The target is a DUF5678 domain-containing protein from Sphingobium, or possibly one domain of it.

Target sequence: MSQPLAIEVDANYDFFLRHLREYVESHAGQYALMKNRSVIEFFDKPGDAYRYAKRAFEDGIFSIQEVTEEPIDLGFFSHVGN

Starting design, an 83-residue minibinder: SMKEKVEKLLKEAEKVAKEIEEKPSEEKKEELRKILREIAELLKSSMSDRSYEVIKEAIESDEKDDLFGALYMLKRKFRRAYN

Modelled complex:
């Protein structure tokens, strides 16, 4: 993973965790397409999010985050990946 | 190690996925499915039952974008398992 992508993925993941309860209440089981520490859109399938992202972001710098409480159970923030 | 095994399979899957993007091929899609199935089984204990079922369904899809989505999600599960 390139360093710019790793930074984006980590920043998006941190943002997601800070809003996890909110997202799970409304979007549990969906997939959040994320860029620049924000959610662009929620999708029912990861493939739909991926297709949208590939067309929308030519630089390839984005992340797709499963909306689930599972991240809370792990209880930590990673320096290199998610 | 298990980490190295999954890492190698992910790299192989990425290569095949890139080939599919450049030139559509049912043979290459099936090759990708075989790799993804193996990765999914190796990472099964590192994901919820629901996540596993969603990924399995995507792997068996006729749509290349579903395969690419499954690959993406397996890369995410790998990082979570080995960070």

Every statement about binding here rests on computed structures and outcomes, not on experiments.

The binder meets the target mainly through helices 3 and 4. Its Val54 and Met73 rest on the target's Tyr31 and Pro46, and its Phe68 and Tyr72 on the target's Tyr50. Around this core, the binder's Asp65 and Asp66 form salt bridges with the target's Arg51 and Lys45, and its Lys77 with the target's Glu66 and Glu70. Further along, binder Arg76 hydrogen-bonds to target Ile64 and Gln65, and binder Arg80 to target Tyr13. Each design below mutates the reference, the best binder so far.

What do E21D, E63D, F68G and R76L do to the starting design?

The set is predicted to be strongly deleterious. The pose shifts, and both new aspartates form salt bridges, with the target's Lys54 and Arg51. However, glycine leaves little contact with the target's Tyr50, and leucine trades the arginine's hydrogen bonds for packing on target Val9. The added charge pairs apparently cannot cover the losses.

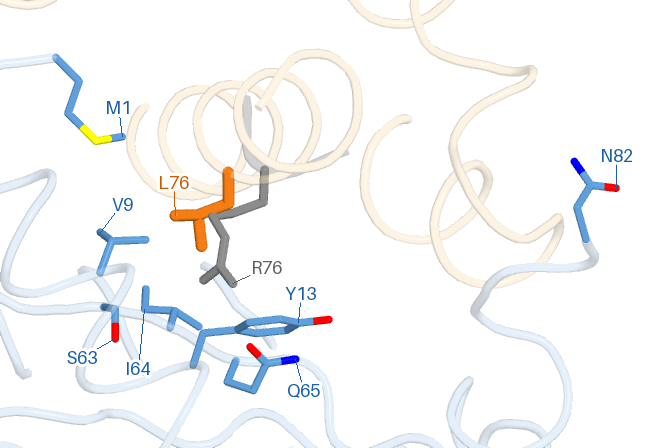
R76L near the target's Val9, Ile64 and Gln65, with the old side chain gray, the new one orange and target residues blue. The close-ups each come from a single predicted structure, whose polar contacts are dashed; only those that persist from model to model count as bonds in the text.

How does the binder respond to R76V and R80K, both in helix 4?

This pair is computed to be favorable and becomes the reference. Valine gives up the hydrogen bonds to target Ile64 and Gln65, while lysine leaves target Tyr13 for Leu74 and Gly75, its backbone bonding to Ser78. The binder's Ser48 and Lys77 now engage the target's Asp73. These new contacts may explain the gain, though neither mutation can be credited alone.

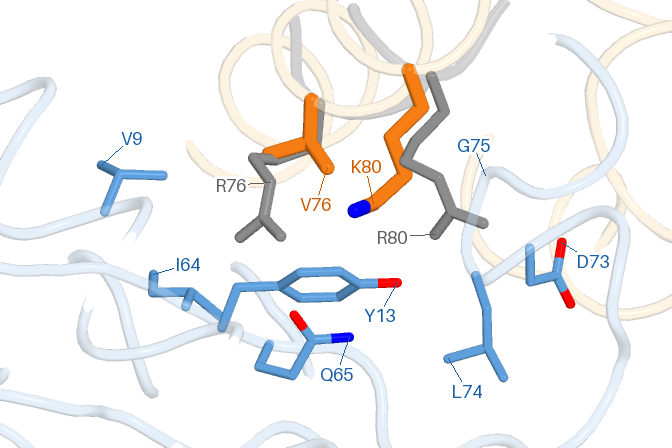
R76V and R80K with the target's Tyr13, Gln65, Leu74 and Gly75.

What follows from R50S and Y72T?

A large deleterious effect is predicted, with no reliable placement of the binder. In the reference, its Arg50 bonds to the backbone of target Gly29, and its Tyr72 lies against target Tyr50, Ser63 and Ile64. The short replacements probably reach neither patch.

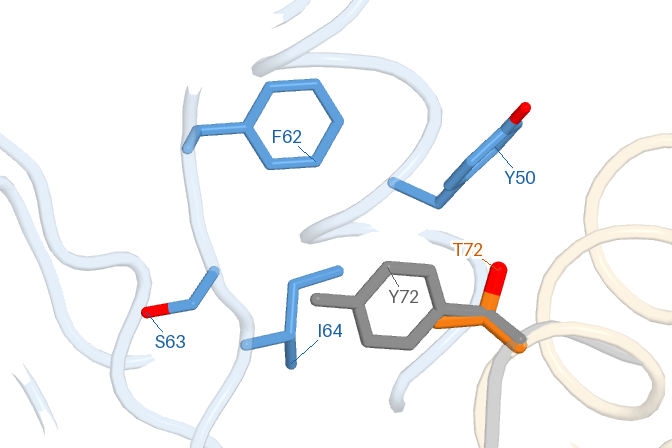
Y72T, overlaid on the reference pose, beside the target's Tyr50, Ser63 and Ile64.

How do R50A, D65H, F68L and K80N fare together?

They are computed to be highly unfavorable, leaving the pose uncertain. The mutations remove the side chains that bond to the target's Gly29, pair with its Arg51, and pack on its Tyr50 and Leu74. With so much altered, the cause cannot be singled out.

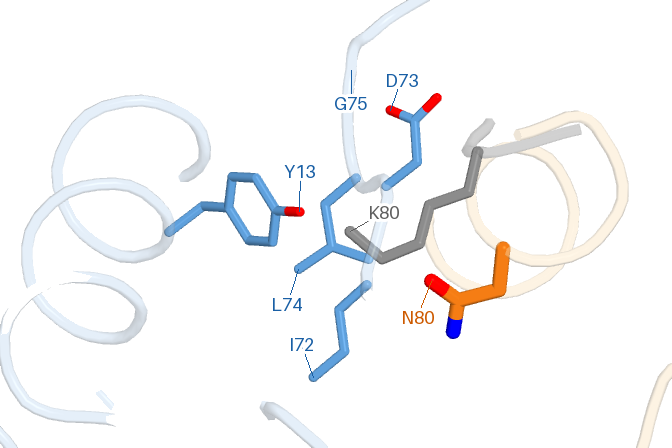
K80N near the target's Asp73, Leu74 and Gly75.

What about M73I with K80R?

The prediction is strongly deleterious. Isoleucine still meets the target's Tyr31 and Pro46 and adds Ile64, while arginine pairs with target Asp10. Yet the pose shifts, and the binder's Ser48 loses target Asp73. A branched side chain may fit the core less comfortably than flexible methionine, although that mutation is not isolated.

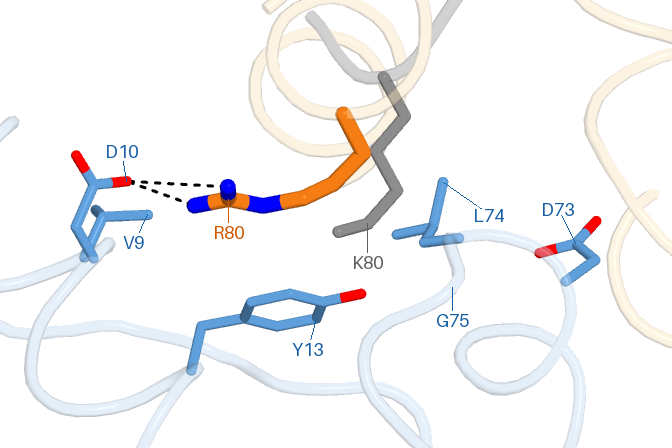
K80R beside the target's Asp10, Tyr13 and Leu74.

And if K80R comes with R79E?

This design is predicted to be neutral, so the reference stays. Glutamate forfeits the salt bridge that binder Arg79 makes in the reference with target Asp10. The new Arg80 packs on the target's Tyr13 and Gly75 and bonds to its Gln65 and Asp73 backbone, perhaps offsetting the loss.

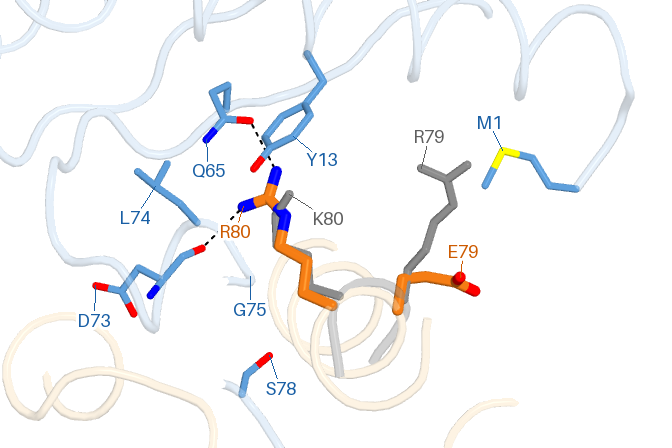
R79E and K80R with the target's Tyr13, Gln65, Asp73 and Gly75.

What happens with R79F and K80R?

The pair is computed to be very unfavorable. Phenylalanine packs on the target's Met1 and Ala6, Arg80 takes over the bridge to target Asp10, and binder Asp66 loses target Lys45. Only position 79 differs from the previous design, so beside Arg80 the aromatic ring does worse than glutamate, despite its extra packing.

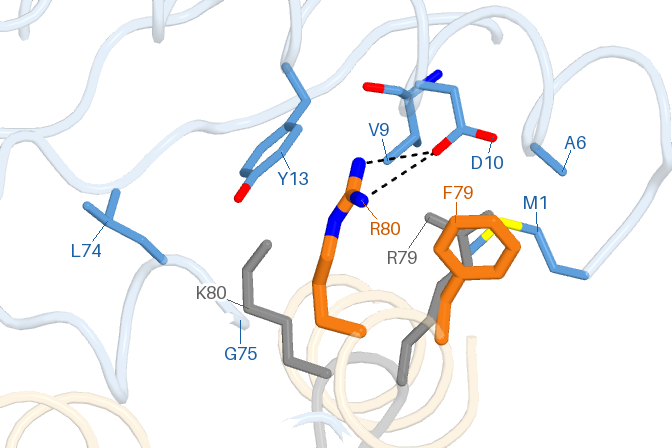
R79F and K80R among the target's Met1, Ala6, Asp10 and Tyr13.

What is the effect of S51D and V54F in helix 3?

It is predicted to be severely deleterious, and no dependable pose emerges. Aspartate puts a negative charge where serine bonded to the target's Glu66, and phenylalanine adds bulk where valine met its Tyr31 and Pro46. Repulsion and crowding are both plausible.

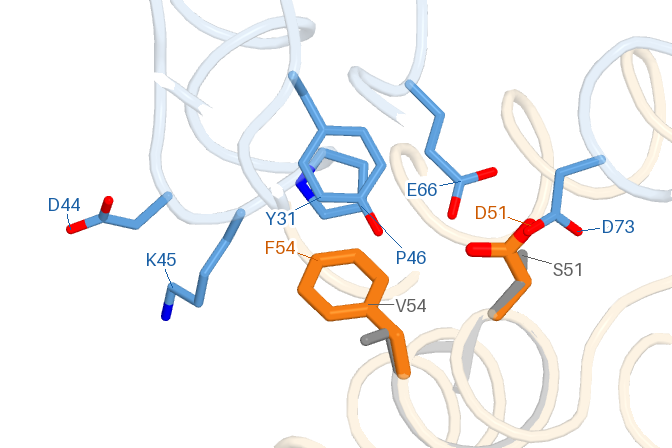
S51D and V54F, overlaid on the reference pose, near the target's Tyr31, Pro46 and Glu66.

Where do M47R, F68G, V76A and K77Y lead?

The result is computed to be strongly unfavorable, with a shifted pose. Binder Arg47 and Ala76 find no lasting partner, and Gly68 only grazes the target's Tyr50. Tyrosine hydrogen-bonds to target Glu66 but cannot reproduce the lysine's salt bridges to Glu66 and Asp73. Losing both ring packing and charge pairing probably contributes.

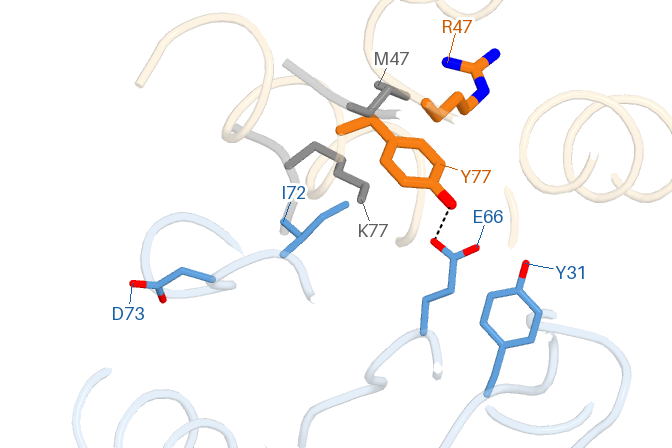
M47R and K77Y with the target's Glu66, Ile72 and Asp73.

How does helix 4 take D65Y, D66T, Y72I and M73V?

These mutations are predicted to be highly deleterious, and the binder cannot be placed with confidence. They remove the charges paired with the target's Arg51 and Lys45 and put shorter, branched side chains against its Tyr50, Tyr31 and Pro46. The core may be left poorly filled.

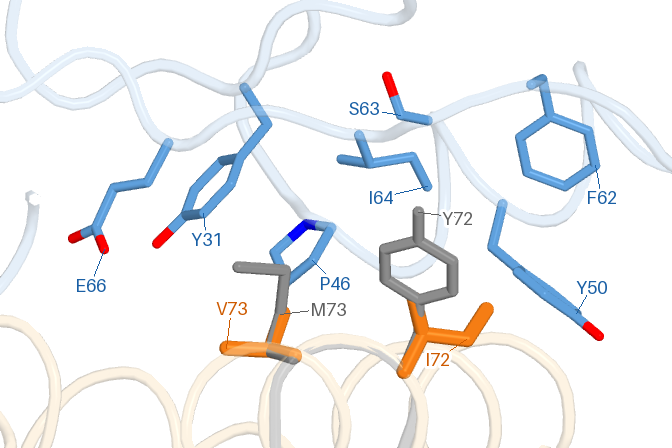
Y72I and M73V, overlaid on the reference pose, facing the target's Tyr31, Pro46 and Tyr50.

What comes of S51Y, V54Q, K80T and N83S?

The outcome is predicted to be neutral, though in a different pose, and the design is not kept. Binder Tyr51 replaces a hydrogen bond with packing on the target's Tyr31, Pro46 and Glu66. Binder Gln54 retains target Pro46, Thr80 meets target Tyr13, and Ser83 contributes little. The tyrosine may make up for the valine's lost packing.

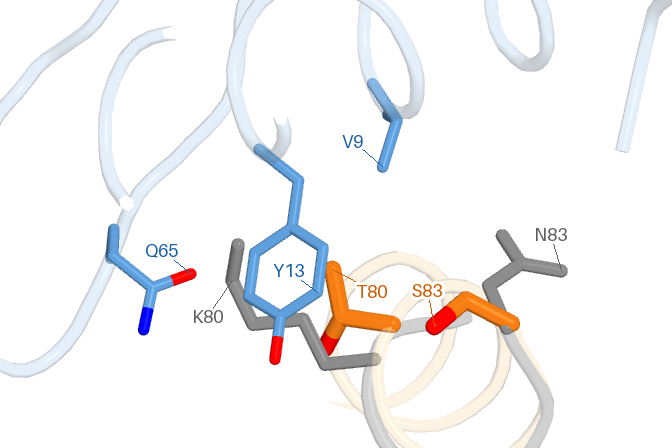
K80T and N83S near the target's Val9, Tyr13 and Gln65, with the old binder overlaid on the new pose.

What do E21D and S48G change?

Together they are computed to be very unfavorable, with no trustworthy pose. Binder Glu21 only brushes the target's Lys54, whereas Ser48, in a loop, bonds to target Asp73 through both backbone and side chain. Glycine removes the hydroxyl and may loosen the loop, making it the likelier cause.

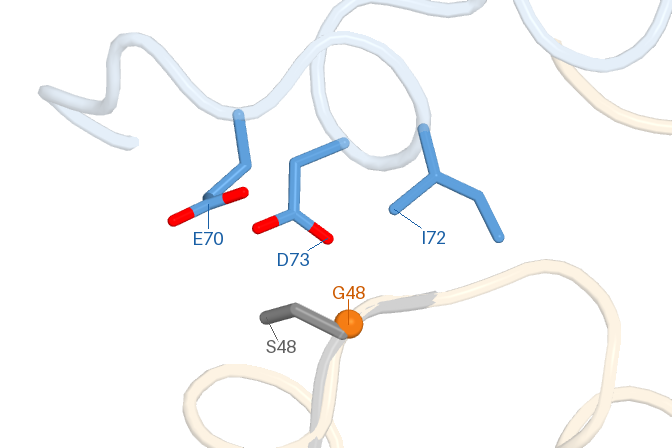
S48G, overlaid on the reference pose, near the target's Glu70, Ile72 and Asp73.

How about M47W, S51G, D65G and R79S?

A strongly deleterious result is predicted, and the pose is unresolved. Tryptophan adds bulk at a marginal loop contact, while the other mutations strip away links to the target's Glu66, Arg51 and Asp10. Glycines can also weaken helices, so several explanations remain open.

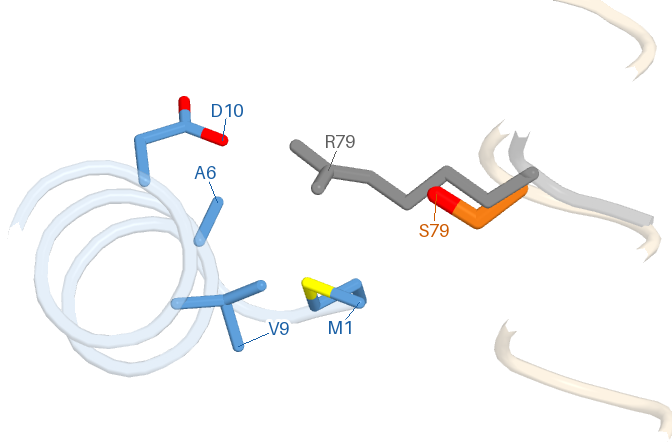
R79S, overlaid on the reference pose, beside the target's Ala6, Val9 and Asp10.

What do G69A and Y72M do at the center of the interface?

They are predicted to be neutral, leaving the reference in place. Alanine packs on the target's Pro46. Methionine loses the tyrosine's bond to the target's Ile64 backbone but packs on its Tyr50 and Phe62. The pose shifts, moving binder Ser48 from target Asp73 to Glu70. A long nonpolar side chain seems able to stand in for the ring here.

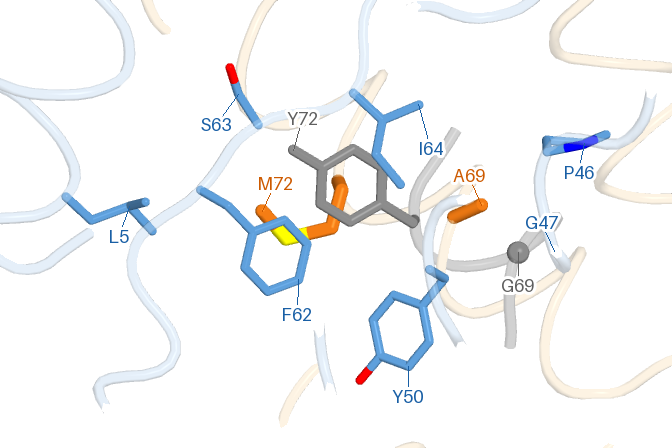
G69A and Y72M against the target's Pro46, Tyr50 and Phe62.

And G69A alongside E21K, S48P and F68T?

This combination is computed to be highly unfavorable and yields no convincing pose. Proline lacks both the hydroxyl and the backbone NH of serine, which bonded to target Asp73. Threonine removes the ring on target Tyr50, and lysine brings a like charge toward target Lys54. Since G69A was just tolerated, these three are more suspect.

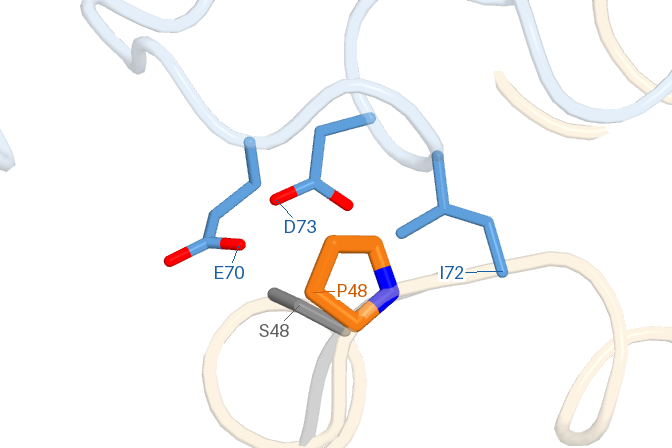
S48P, overlaid on the reference pose, by the target's Glu70 and Asp73.

What results from E21K, K56M, A58L and F78K?

The design is predicted to be severely deleterious, with its placement in doubt. The contacts explain little, as only Glu21 of the four binder residues touches the target, and faintly. Repulsion from target Lys54 or disturbed packing within the binder could be responsible.

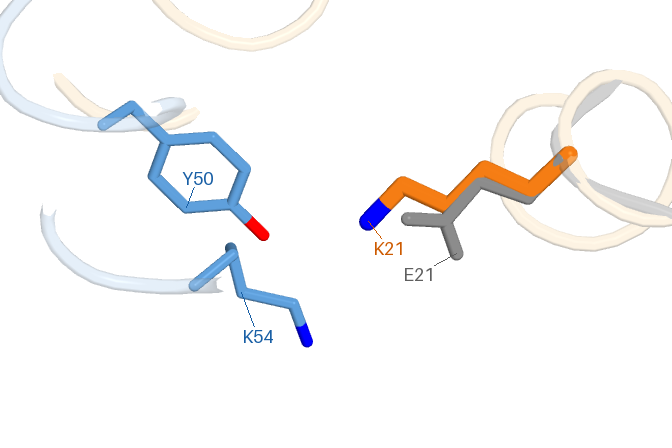
E21K, overlaid on the reference pose, near the target's Tyr50 and Lys54.

How do K11S, E63D, D66T and L71F play out?

The set is predicted to be beneficial and becomes the reference. Only binder position 66 touches the target. Threonine gives up the bridge to target Lys45 but escapes the like charge of target Asp48, and lightly meets Pro46 and Gly47. The pose shifts, and binder Ser48 bonds to target Glu70 instead of Asp73. Relieved repulsion may help, but the other mutations could act indirectly.

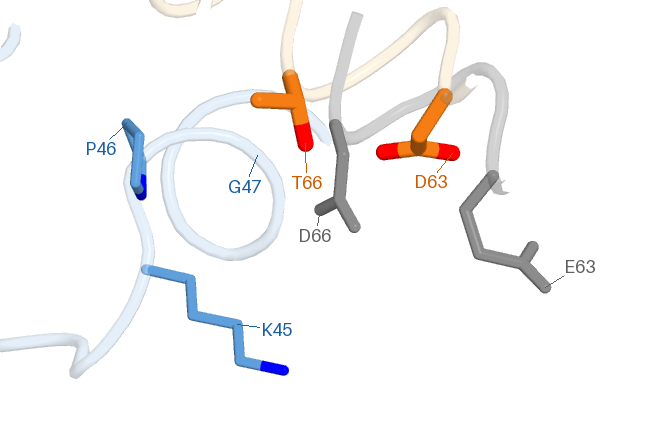
E63D and D66T with the target's Lys45, Pro46 and Gly47.

What do G69A, K77Q, F78A and K80R do to this reference?

They are computed to be strongly unfavorable. Binder Ala69 packs on target Pro46 and Arg80 bonds to target Tyr13, while Ala78 loses a faint contact with target Met1. Uncharged glutamine abandons the salt bridges to the target's Glu66 and Glu70, the most evident loss, though removing the ring at 78 may also unsettle the binder.

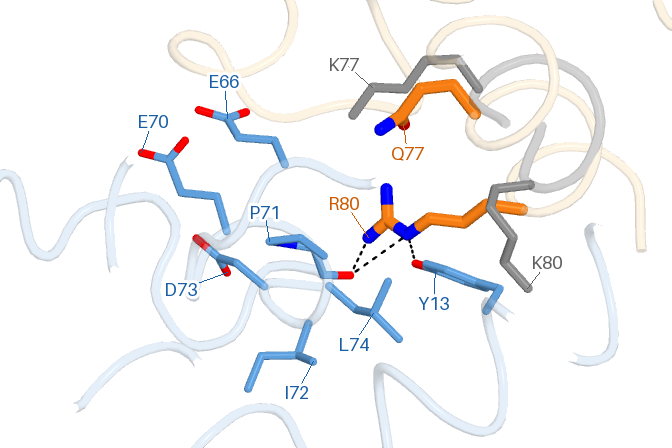
K77Q and K80R near the target's Tyr13, Glu66 and Glu70.

What about E21D with S51G?

This pair is predicted to be neutral and is not carried forward. Aspartate keeps the salt bridge to the target's Lys54 but drops the hydrogen bond to its Tyr50, and glycine loses the bond to target Glu66. Both hydrogen bonds appear dispensable in this setting.

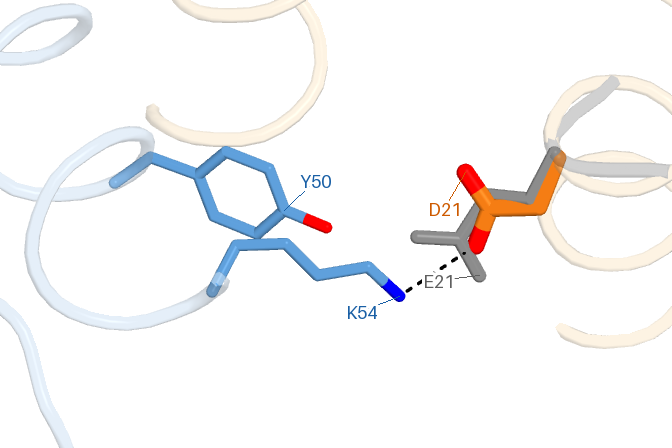
E21D beside the target's Tyr50 and Lys54.

The best design overall carries K11S, E63D, D66T, L71F, R76V and R80K. It is computed to be far more favorable than the start, and its interface is predicted with confidence.

Final sequence: SMKEKVEKLLSEAEKVAKEIEEKPSEEKKEELRKILREIAELLKSSMSDRSYEVIKEAIESDDKDTLFGAFYMLKVKFRKAYN

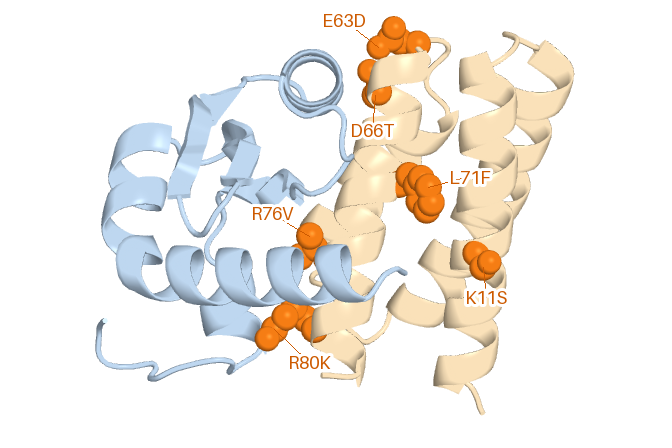
The final complex, with the target pale blue, the binder pale orange and side chains that differ from the start as orange spheres.

The predictions favor a binder that covers the target's Tyr31, Pro46, Tyr50 and Ile64 with nonpolar side chains: valine at binder position 54, phenylalanine at 68, tyrosine or perhaps methionine at 72, and methionine at 73. Further along helix 4, the final design packs Lys75 on the target's Met1 and Leu5, Val76 on its Val9 and Tyr13, and Lys80 on its Tyr13 and Phe76.

Around that core, the predictions favor a positive charge at binder position 77 and serine at 48, facing the target's acidic Glu66 and Glu70, and an acid at 21 for its Lys54. Binder Arg79 pairs with target Asp10 but seems replaceable, and position 66 can do without a charge. Binder Arg50 and Asp65 are worth keeping, since every design replacing either fares much worse.

The changes to avoid are shrinking binder Phe68, short branched side chains at 72 or 73, glycine or proline at 48, lysine at 21, an uncharged residue at 77, phenylalanine at 79, and aspartate at 51 combined with phenylalanine at 54. Because the mutations come in groups, these preferences are inferences about predicted binding rather than isolated effects.